# A helical minibinder against ribosomal protein bL21

A phenylalanine near the N terminus marks the site examined here on large ribosomal subunit protein bL21 from the Parcubacteria group. It lies in a strand, in a patch of aliphatic and polar residues bordered by loops. The binder was an 84-residue helical miniprotein. All structures and binding effects were computed, and none was measured.

Target sequence: MDFAIIQTYGKQYTVAEGDVIKLSVRMEENSKTMNFDEVLLVHKDGKTVVGKPFISNASVAGEVVDQGRDRKIIIFKYKPKKRYRVTRGHRQDFARVKIGKITA

Starting binder: SRYEEIILILLRAMQEALARIERGGISREERERARQRFRILRDQVRRVLEEMAEEEEEESEEERRLREMAQVLLEVLEEAIAEL

Computed backbone of the complex, before any changes:
């Protein structure tokens, strides 16, 4: 099968056309597309190209199919000497991106 | 999955080894050291494939894709060894 390995926002993903990946990113309003140009490896049409670390002129298309915010609740330590508790809600923006054409 | 993490580690090690060949030029000693690194990586990829093959459970679609990816890495490593 055809696949690629990409890097985006400091993480690596193994992807094939039609995959949906979840990114911890904030997308601009009305943004519908992404292009991943940090491509570590492409296997396509029985041929493999390996980046050093990235393949020149390789790209992977993406379509934003969902976005929103996750809630992560981080419970901070209780501070009895100060007679208070610290609780902080942490929200993380996300986007789900459908992988399209792999070009190398 | 655990196999995906192992495969990504092996990919990065292979990329680093390829980059060292390009930066360091091609002395006889450097070529032999690179060949040995690729053999070590190849053997590690073979071990991953053997571990996946030893599982008696039905292979999921994700596991099948990861096995195919590992097989591709093995082919790239074997070609690199042969060309050095």
């Amino acid at each position: 099968m055809d696949f690629a390995i990409i890097q985006t926002y400091g993480k690596q993903y193994t992807v094939a056309e039609g995959d949906v990946i979840k990114l911890s990113v904030r997308m601009e309003e009305n943004s519908k597309t992404m292009n991943f140009d940090e491509v570590l490896l492409v296997h396509k049409d029985g041929k493999t190209v390996v980046g050093k670390p990235f393949i020149s002129n390789a790209s992977v298309a993406g379509e934003v199919v969902d976005q929103g915010r996750d809630r992560k609740i981080i419970i901070f330590k209780y501070k009895p000497k100060k007679r208070y508790r610290v609780t902080r809600g942490h929200r993380q923006d996300f986007a789900r991106v459908k992988i399209g054409k792999i070009t190398a | 999955s655990r196999y995906e993490e192992i495969i990504l580690i092996l990919l990065r090690a292979m990329q680093e080894a390829l980059a060292r060949i390009e930066r360091g030029g091609i002395s006889r000693e450097e070529r032999e050291r690179a060949r040995q690194r690729f053999r070590i990586l190849r053997d590690q990829v073979r071990r991953v494939l053997e571990e996946m093959a030893e599982e008696e459970e039905e292979e999921s679609e994700e596991e099948r894709r990861l096995r195919e990816m590992a097989q591709v890495l093995l082919e790239v490593l074997e070609e690199a060894i042969a060309e050095l």

## Helix 1 and the edges of the site

In round 1, I7L greatly increased predicted affinity over the starting design and was carried forward. The starting design could not be placed reliably on the target, whereas the variant could. Binder L7 itself made no lasting contact, so any benefit was presumably indirect, perhaps because leucine suits a helix better than β-branched isoleucine.

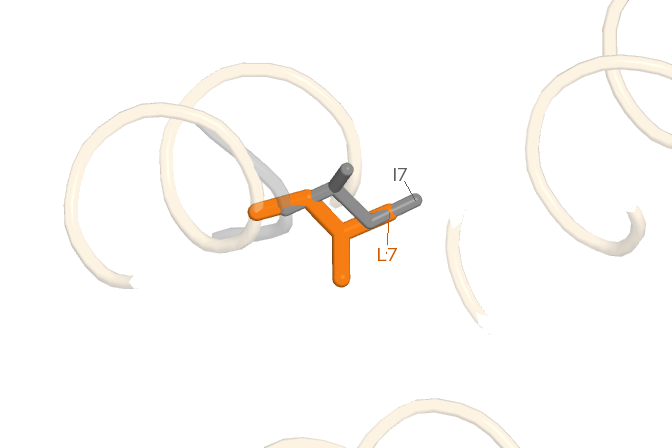
I7L, with no target residue near enough to draw; close-ups show old side chains in gray, new ones in orange and target residues in blue. In every panel, a dashed line is a polar contact in that particular model; the text goes by what most predictions agree on, which may be fewer bonds.

Edited by L18I+E22I+E68L+V72E in round 2, the binder was predicted to bind much less strongly and had no reliable binding mode. Binder L18 had rested on target V50 and K52, E22 had formed a salt bridge with K52, and E68 had touched M1. Binder V72 had nestled against target F3, H43 and T48. Burying a carboxylate there was plausibly costly, although no substitution was isolated.

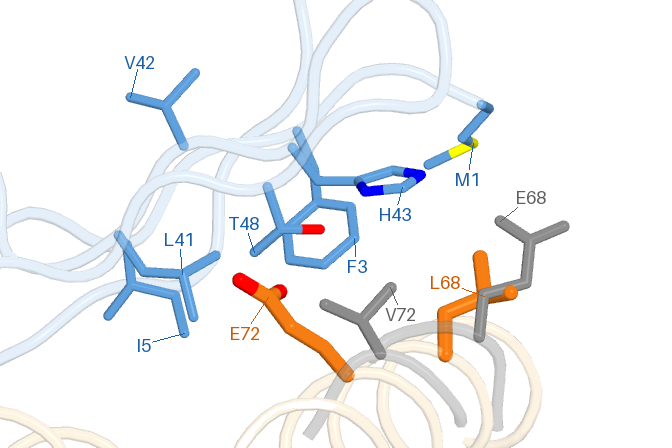
V72E and E68L, laid onto the earlier pose, near target M1, F3, L41, H43 and T48.

With the best design so far as the baseline, E22D+E68L raised predicted affinity in round 3, and both substitutions were kept. The shorter binder D22 retained the salt bridge and also packed against target K52. On helix 3, L68 reached target F3 as well as M1, giving these nonpolar side chains a matching partner. Either change could have supplied the gain.

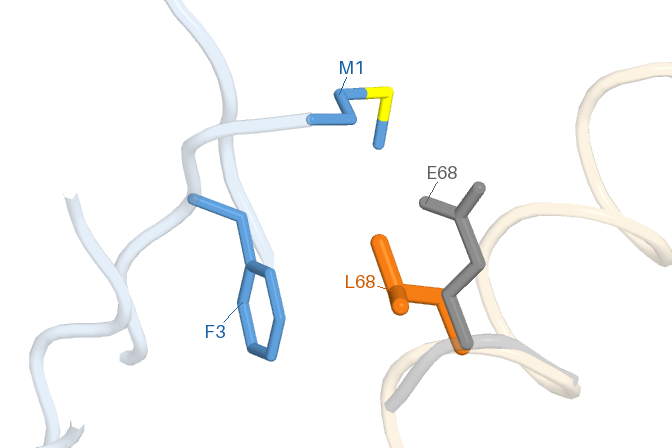
E68L beside target M1 and F3.

## The loop around target K52

The D22N variant of round 4 probably bound worse, according to the prediction. Asparagine still lay against target K52 but could not form the salt bridge. New contacts from binder E4 to the target T14 backbone and from L8 to I5 did not compensate. Because the two side chains are nearly the same size, the charge appeared to contribute.

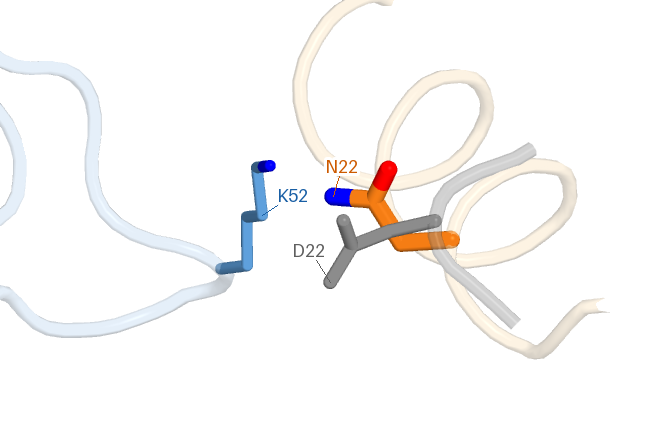
D22N beside target K52.

For Q15T+A19Y in round 5, computed affinity was lower than that of the best design so far. Binder Q15 had hydrogen-bonded to the backbone of target L40, G51 and P53 and packed against V50 and G51. Threonine, shorter and lacking the amide, only touched P53. Binder Y19 covered target K52 and P53, where alanine had merely grazed K52. Elsewhere, binder R12 gained target Q12 and V76 lost T48. The missing hydrogen bonds were a likely cost, though the tyrosine may have shared the blame.

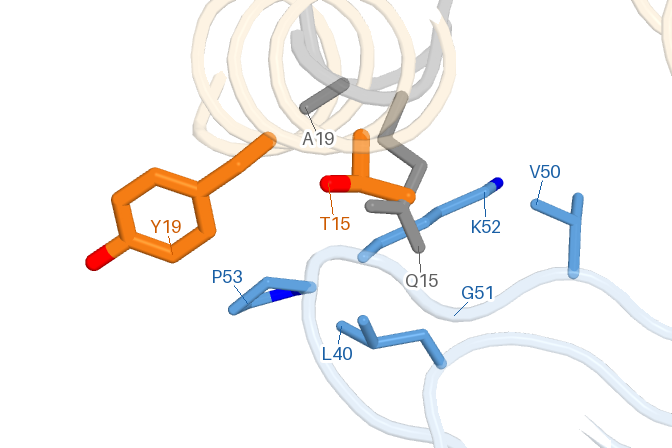
Q15T+A19Y near target L40, V50, G51, K52 and P53.

## The N-terminal strand and its neighbours

Where R12Y+R65Y+L68N+M69L was introduced in round 6, predicted affinity fell steeply and no dependable complex emerged. Binder R12 had only brushed the target, but R65 had lain against target M1 and paired with D19. Binder L68 had covered target M1 and F3, and M69 had covered F3 and I5. Losing an ion pair while reshaping the packing around F3 may have been too much at once.

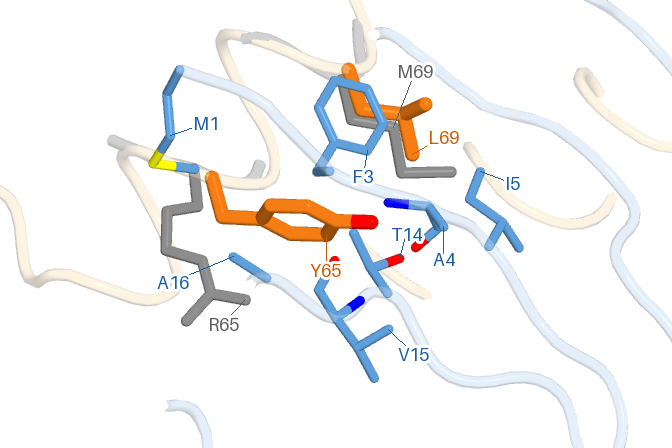
R65Y and M69L, laid onto the earlier pose, near target M1, F3, I5, T14 and A16.

In round 7, E4F+D22G+R65H+L68R sharply decreased predicted affinity, again leaving the binder's position uncertain. Binder E4 had only skimmed target T14. The other substitutions removed the side chains that paired with target K52 and D19 and put a charge beside M1 and F3. Glycine may also have loosened helix 1.

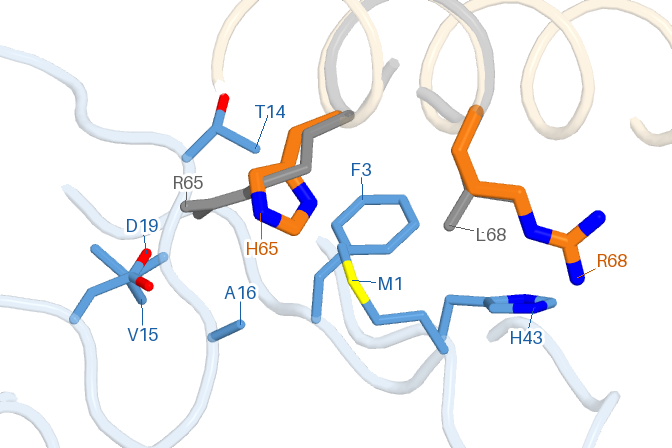
R65H and L68R, laid onto the earlier pose, near target M1, F3, D19 and H43.

Carrying L11F+L18F+D22E+M69Y in round 8, the binder was expected to bind far less strongly and could not be placed with confidence. Binder L11 had fitted against target I5 and L40, L18 against V50 and K52, and M69 against F3 and I5. Aromatic rings at these positions may have crowded the interface. D22E seemed a less likely cause, since glutamate had paired with target K52 before.

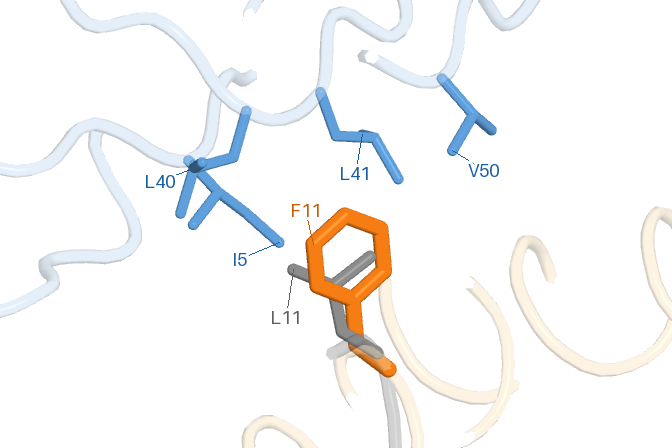
L11F near target I5, L40, L41 and V50.

Against the same baseline, D22Y+R65Q greatly lowered predicted affinity in round 9, and no clear binding mode remained. Neither neutral replacement could sustain the salt bridges from binder D22 to target K52 and from R65 to D19. The result suggested that these charges helped orient the binder, although the bulk of tyrosine could also have interfered.

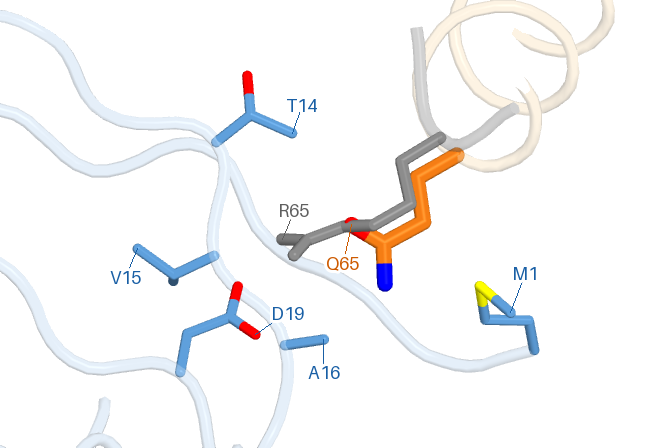
R65Q near target M1, T14, A16 and D19.

## The nonpolar face of the strands

The L11K variant of round 10 was predicted to bind much worse. Binder L11 had packed against target I5 and L40, whereas lysine made no persistent contact and the binder adopted a different pose. This single substitution suggested that the hydrophobic patch could not accommodate a charge in place of leucine.

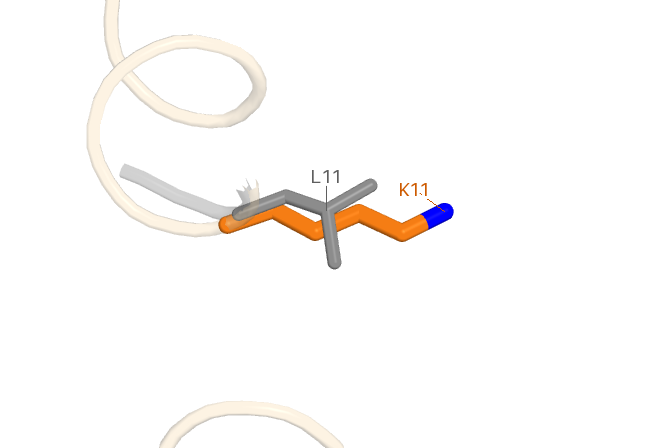
L11K, with the old binder laid onto the new pose and no target residue near enough to draw.

For E4V+L68N in round 11, modelled affinity was similar to that of the best design so far, and the pair was not adopted. Binder position 4 gave up a marginal contact with target T14. Binder N68 exchanged packing on target M1 and F3 for a hydrogen bond to the M1 backbone. That bond may have offset the loss, implying that position 68 did not strictly need a hydrophobic residue.

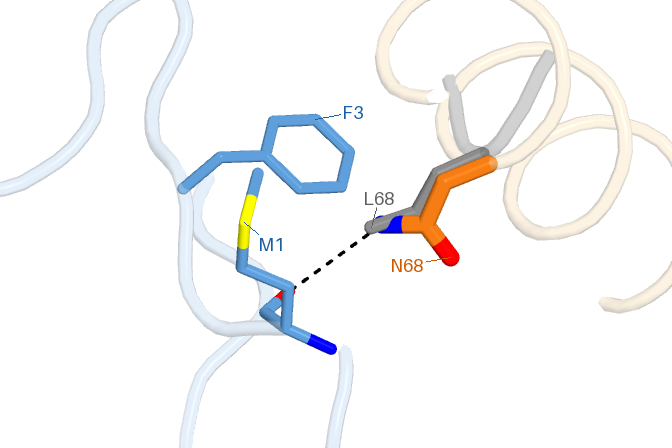
L68N beside target M1 and F3.

Where V72L was made in round 12, predicted affinity dropped sharply. Leucine still touched target F3, H43 and T48, but not L41, which valine had reached. Binder L68 also lost target M1, and V76 lost T48 and V50, while L8 gained I5 and R65 gained F3. The larger side chain seemed to unseat helix 3, so fit apparently mattered more than added hydrophobic surface.

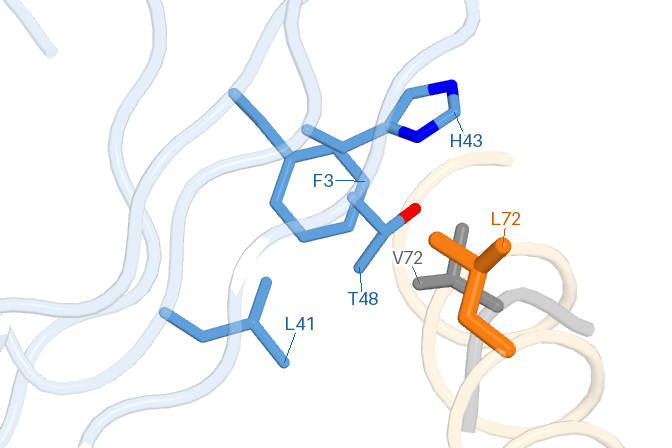
V72L among target F3, L41, H43 and T48.

In round 13, L68R decreased predicted affinity relative to the best design so far. Arginine hydrogen-bonded to target H43 but abandoned M1 and F3, and binder R65 lost its packing on M1 too. Unlike asparagine, the long cationic side chain kept no hold on the target's N terminus, which may explain the decline.

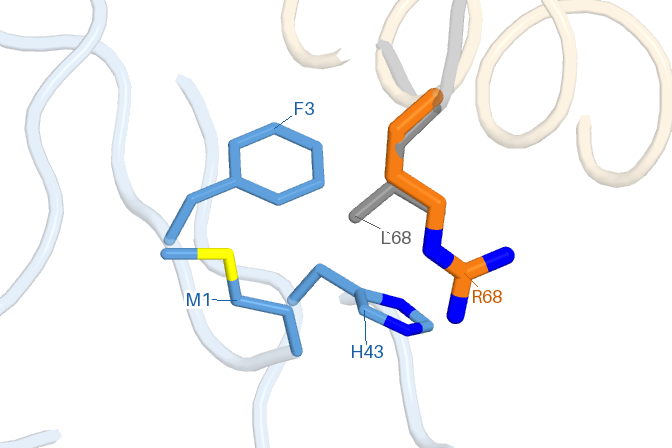
L68R near target M1, F3 and H43.

Edited by L11H+L18F in round 14, the binder was predicted to bind much less strongly, with no trustworthy pose. Rings replaced the binder leucines that had met target I5 and L40, and V50 and K52. Polar histidine was probably a poor match for the aliphatic patch, but its effect could not be separated from that of the phenylalanine.

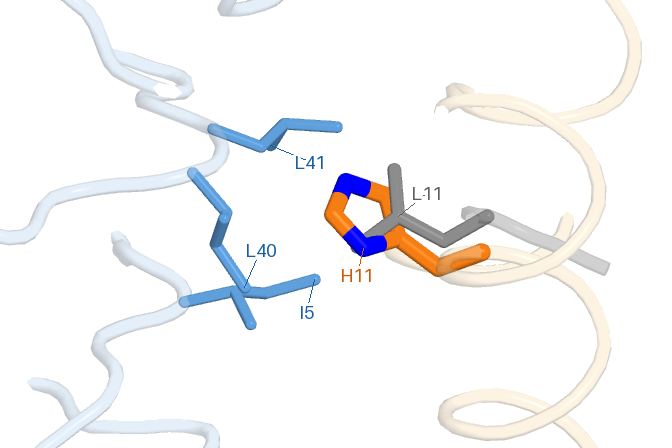
L11H near target I5, L40 and L41.

## Helix 1 along the K52 loop and adjoining strands

In round 15, D22A+M69I kept predicted affinity near baseline and was not carried forward. Binder A22 lost the salt bridge and scarcely reached target K52, while I69 kept F3 and traded I5 for T14. New packing appeared from binder E4, L8 and A19 onto target T14, I5 and K52, respectively. These adjustments, or alanine's preference for helices, may have balanced the lost charge. The salt bridge thus looked helpful but dispensable.

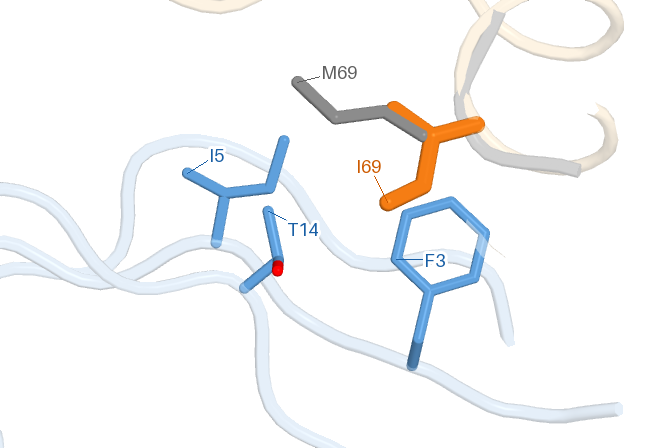
M69I near target F3, I5 and T14.

The R12W+Q15S+L18W+V76Q variant of round 16 was predicted to bind far worse and yielded no reliable complex. Serine was probably too short to reproduce the backbone hydrogen bonds of binder Q15. Tryptophans added bulk near target Q12, L40 and V50, and glutamine replaced binder V76, which had sat on target T48 and V50. Any of these could have been responsible.

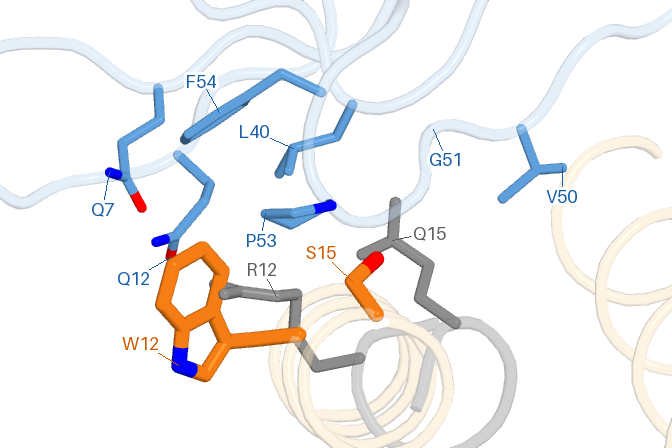
Q15S and R12W near target Q7, Q12, L40, V50, G51 and P53.

For E16A+A19I+E32R+E63S in round 17, predicted affinity was higher, and all of the substitutions were kept. Binder I19 packed against target K52 and P53, where alanine had hardly reached the loop. Binder L8 also gained target I5, and Q15 gained packing on L40. Positions 16, 32 and 63 made no stable contact before or after. A19I offered the most direct explanation, but the removal of glutamates could have acted through overall charge or helix stability.

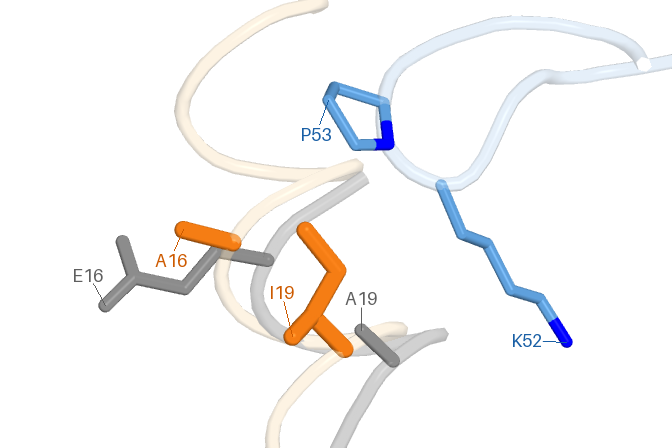
A19I and E16A, with target K52 and P53.

## The whole interface

The round 17 design was the best overall, carrying I7L+E16A+A19I+E22D+E32R+E63S+E68L. It had a confidently modelled interface and was predicted to bind far better than the starting design.

Final binder: SRYEEILLILLRAMQAALIRIDRGGISREERRRARQRFRILRDQVRRVLEEMAEEEEEESEESRRLRLMAQVLLEVLEEAIAEL

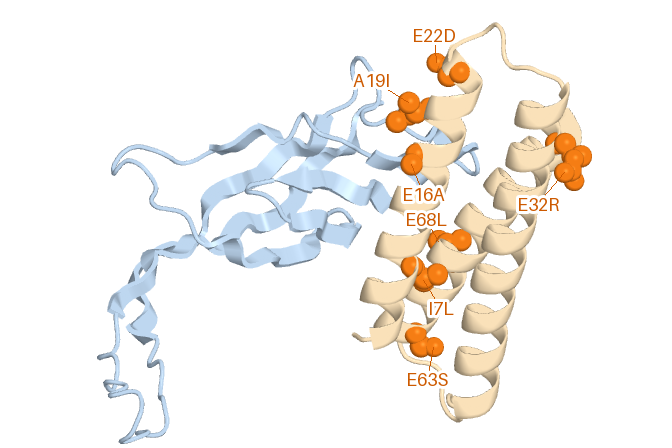
The final complex, with the target in pale blue, the binder in pale orange and side chains that differ from the start as orange spheres.

The predictions favored closely fitting nonpolar side chains from helices 1 and 3 across the target's strands. The clearest preferences were for binder L11 on target I5 and L40, and for the small V72 against F3, L41, H43 and T48. Binder L8 on target I5 and Q12, M14 and V76 on V50, and L68 and M69 around F3 completed this surface. Away from the contacts, leucine was preferred to isoleucine at binder position 7.

Around that core, the predictions favored binder Q15 for hydrogen bonds to the target backbone, I19 against K52 and P53, and complementary charges, with D22 facing target K52 and R65 facing D19. Positions 22, 68 and 69 allowed some latitude in combination. The changes to avoid were lysine at 11, leucine at 72, arginine at 68 and asparagine at 22, each of which lowered predicted affinity alone. Aromatic residues at 11 or 18, shorter side chains at 15 and replacements of R65 also appeared unfavorable, though they were tested only alongside other substitutions.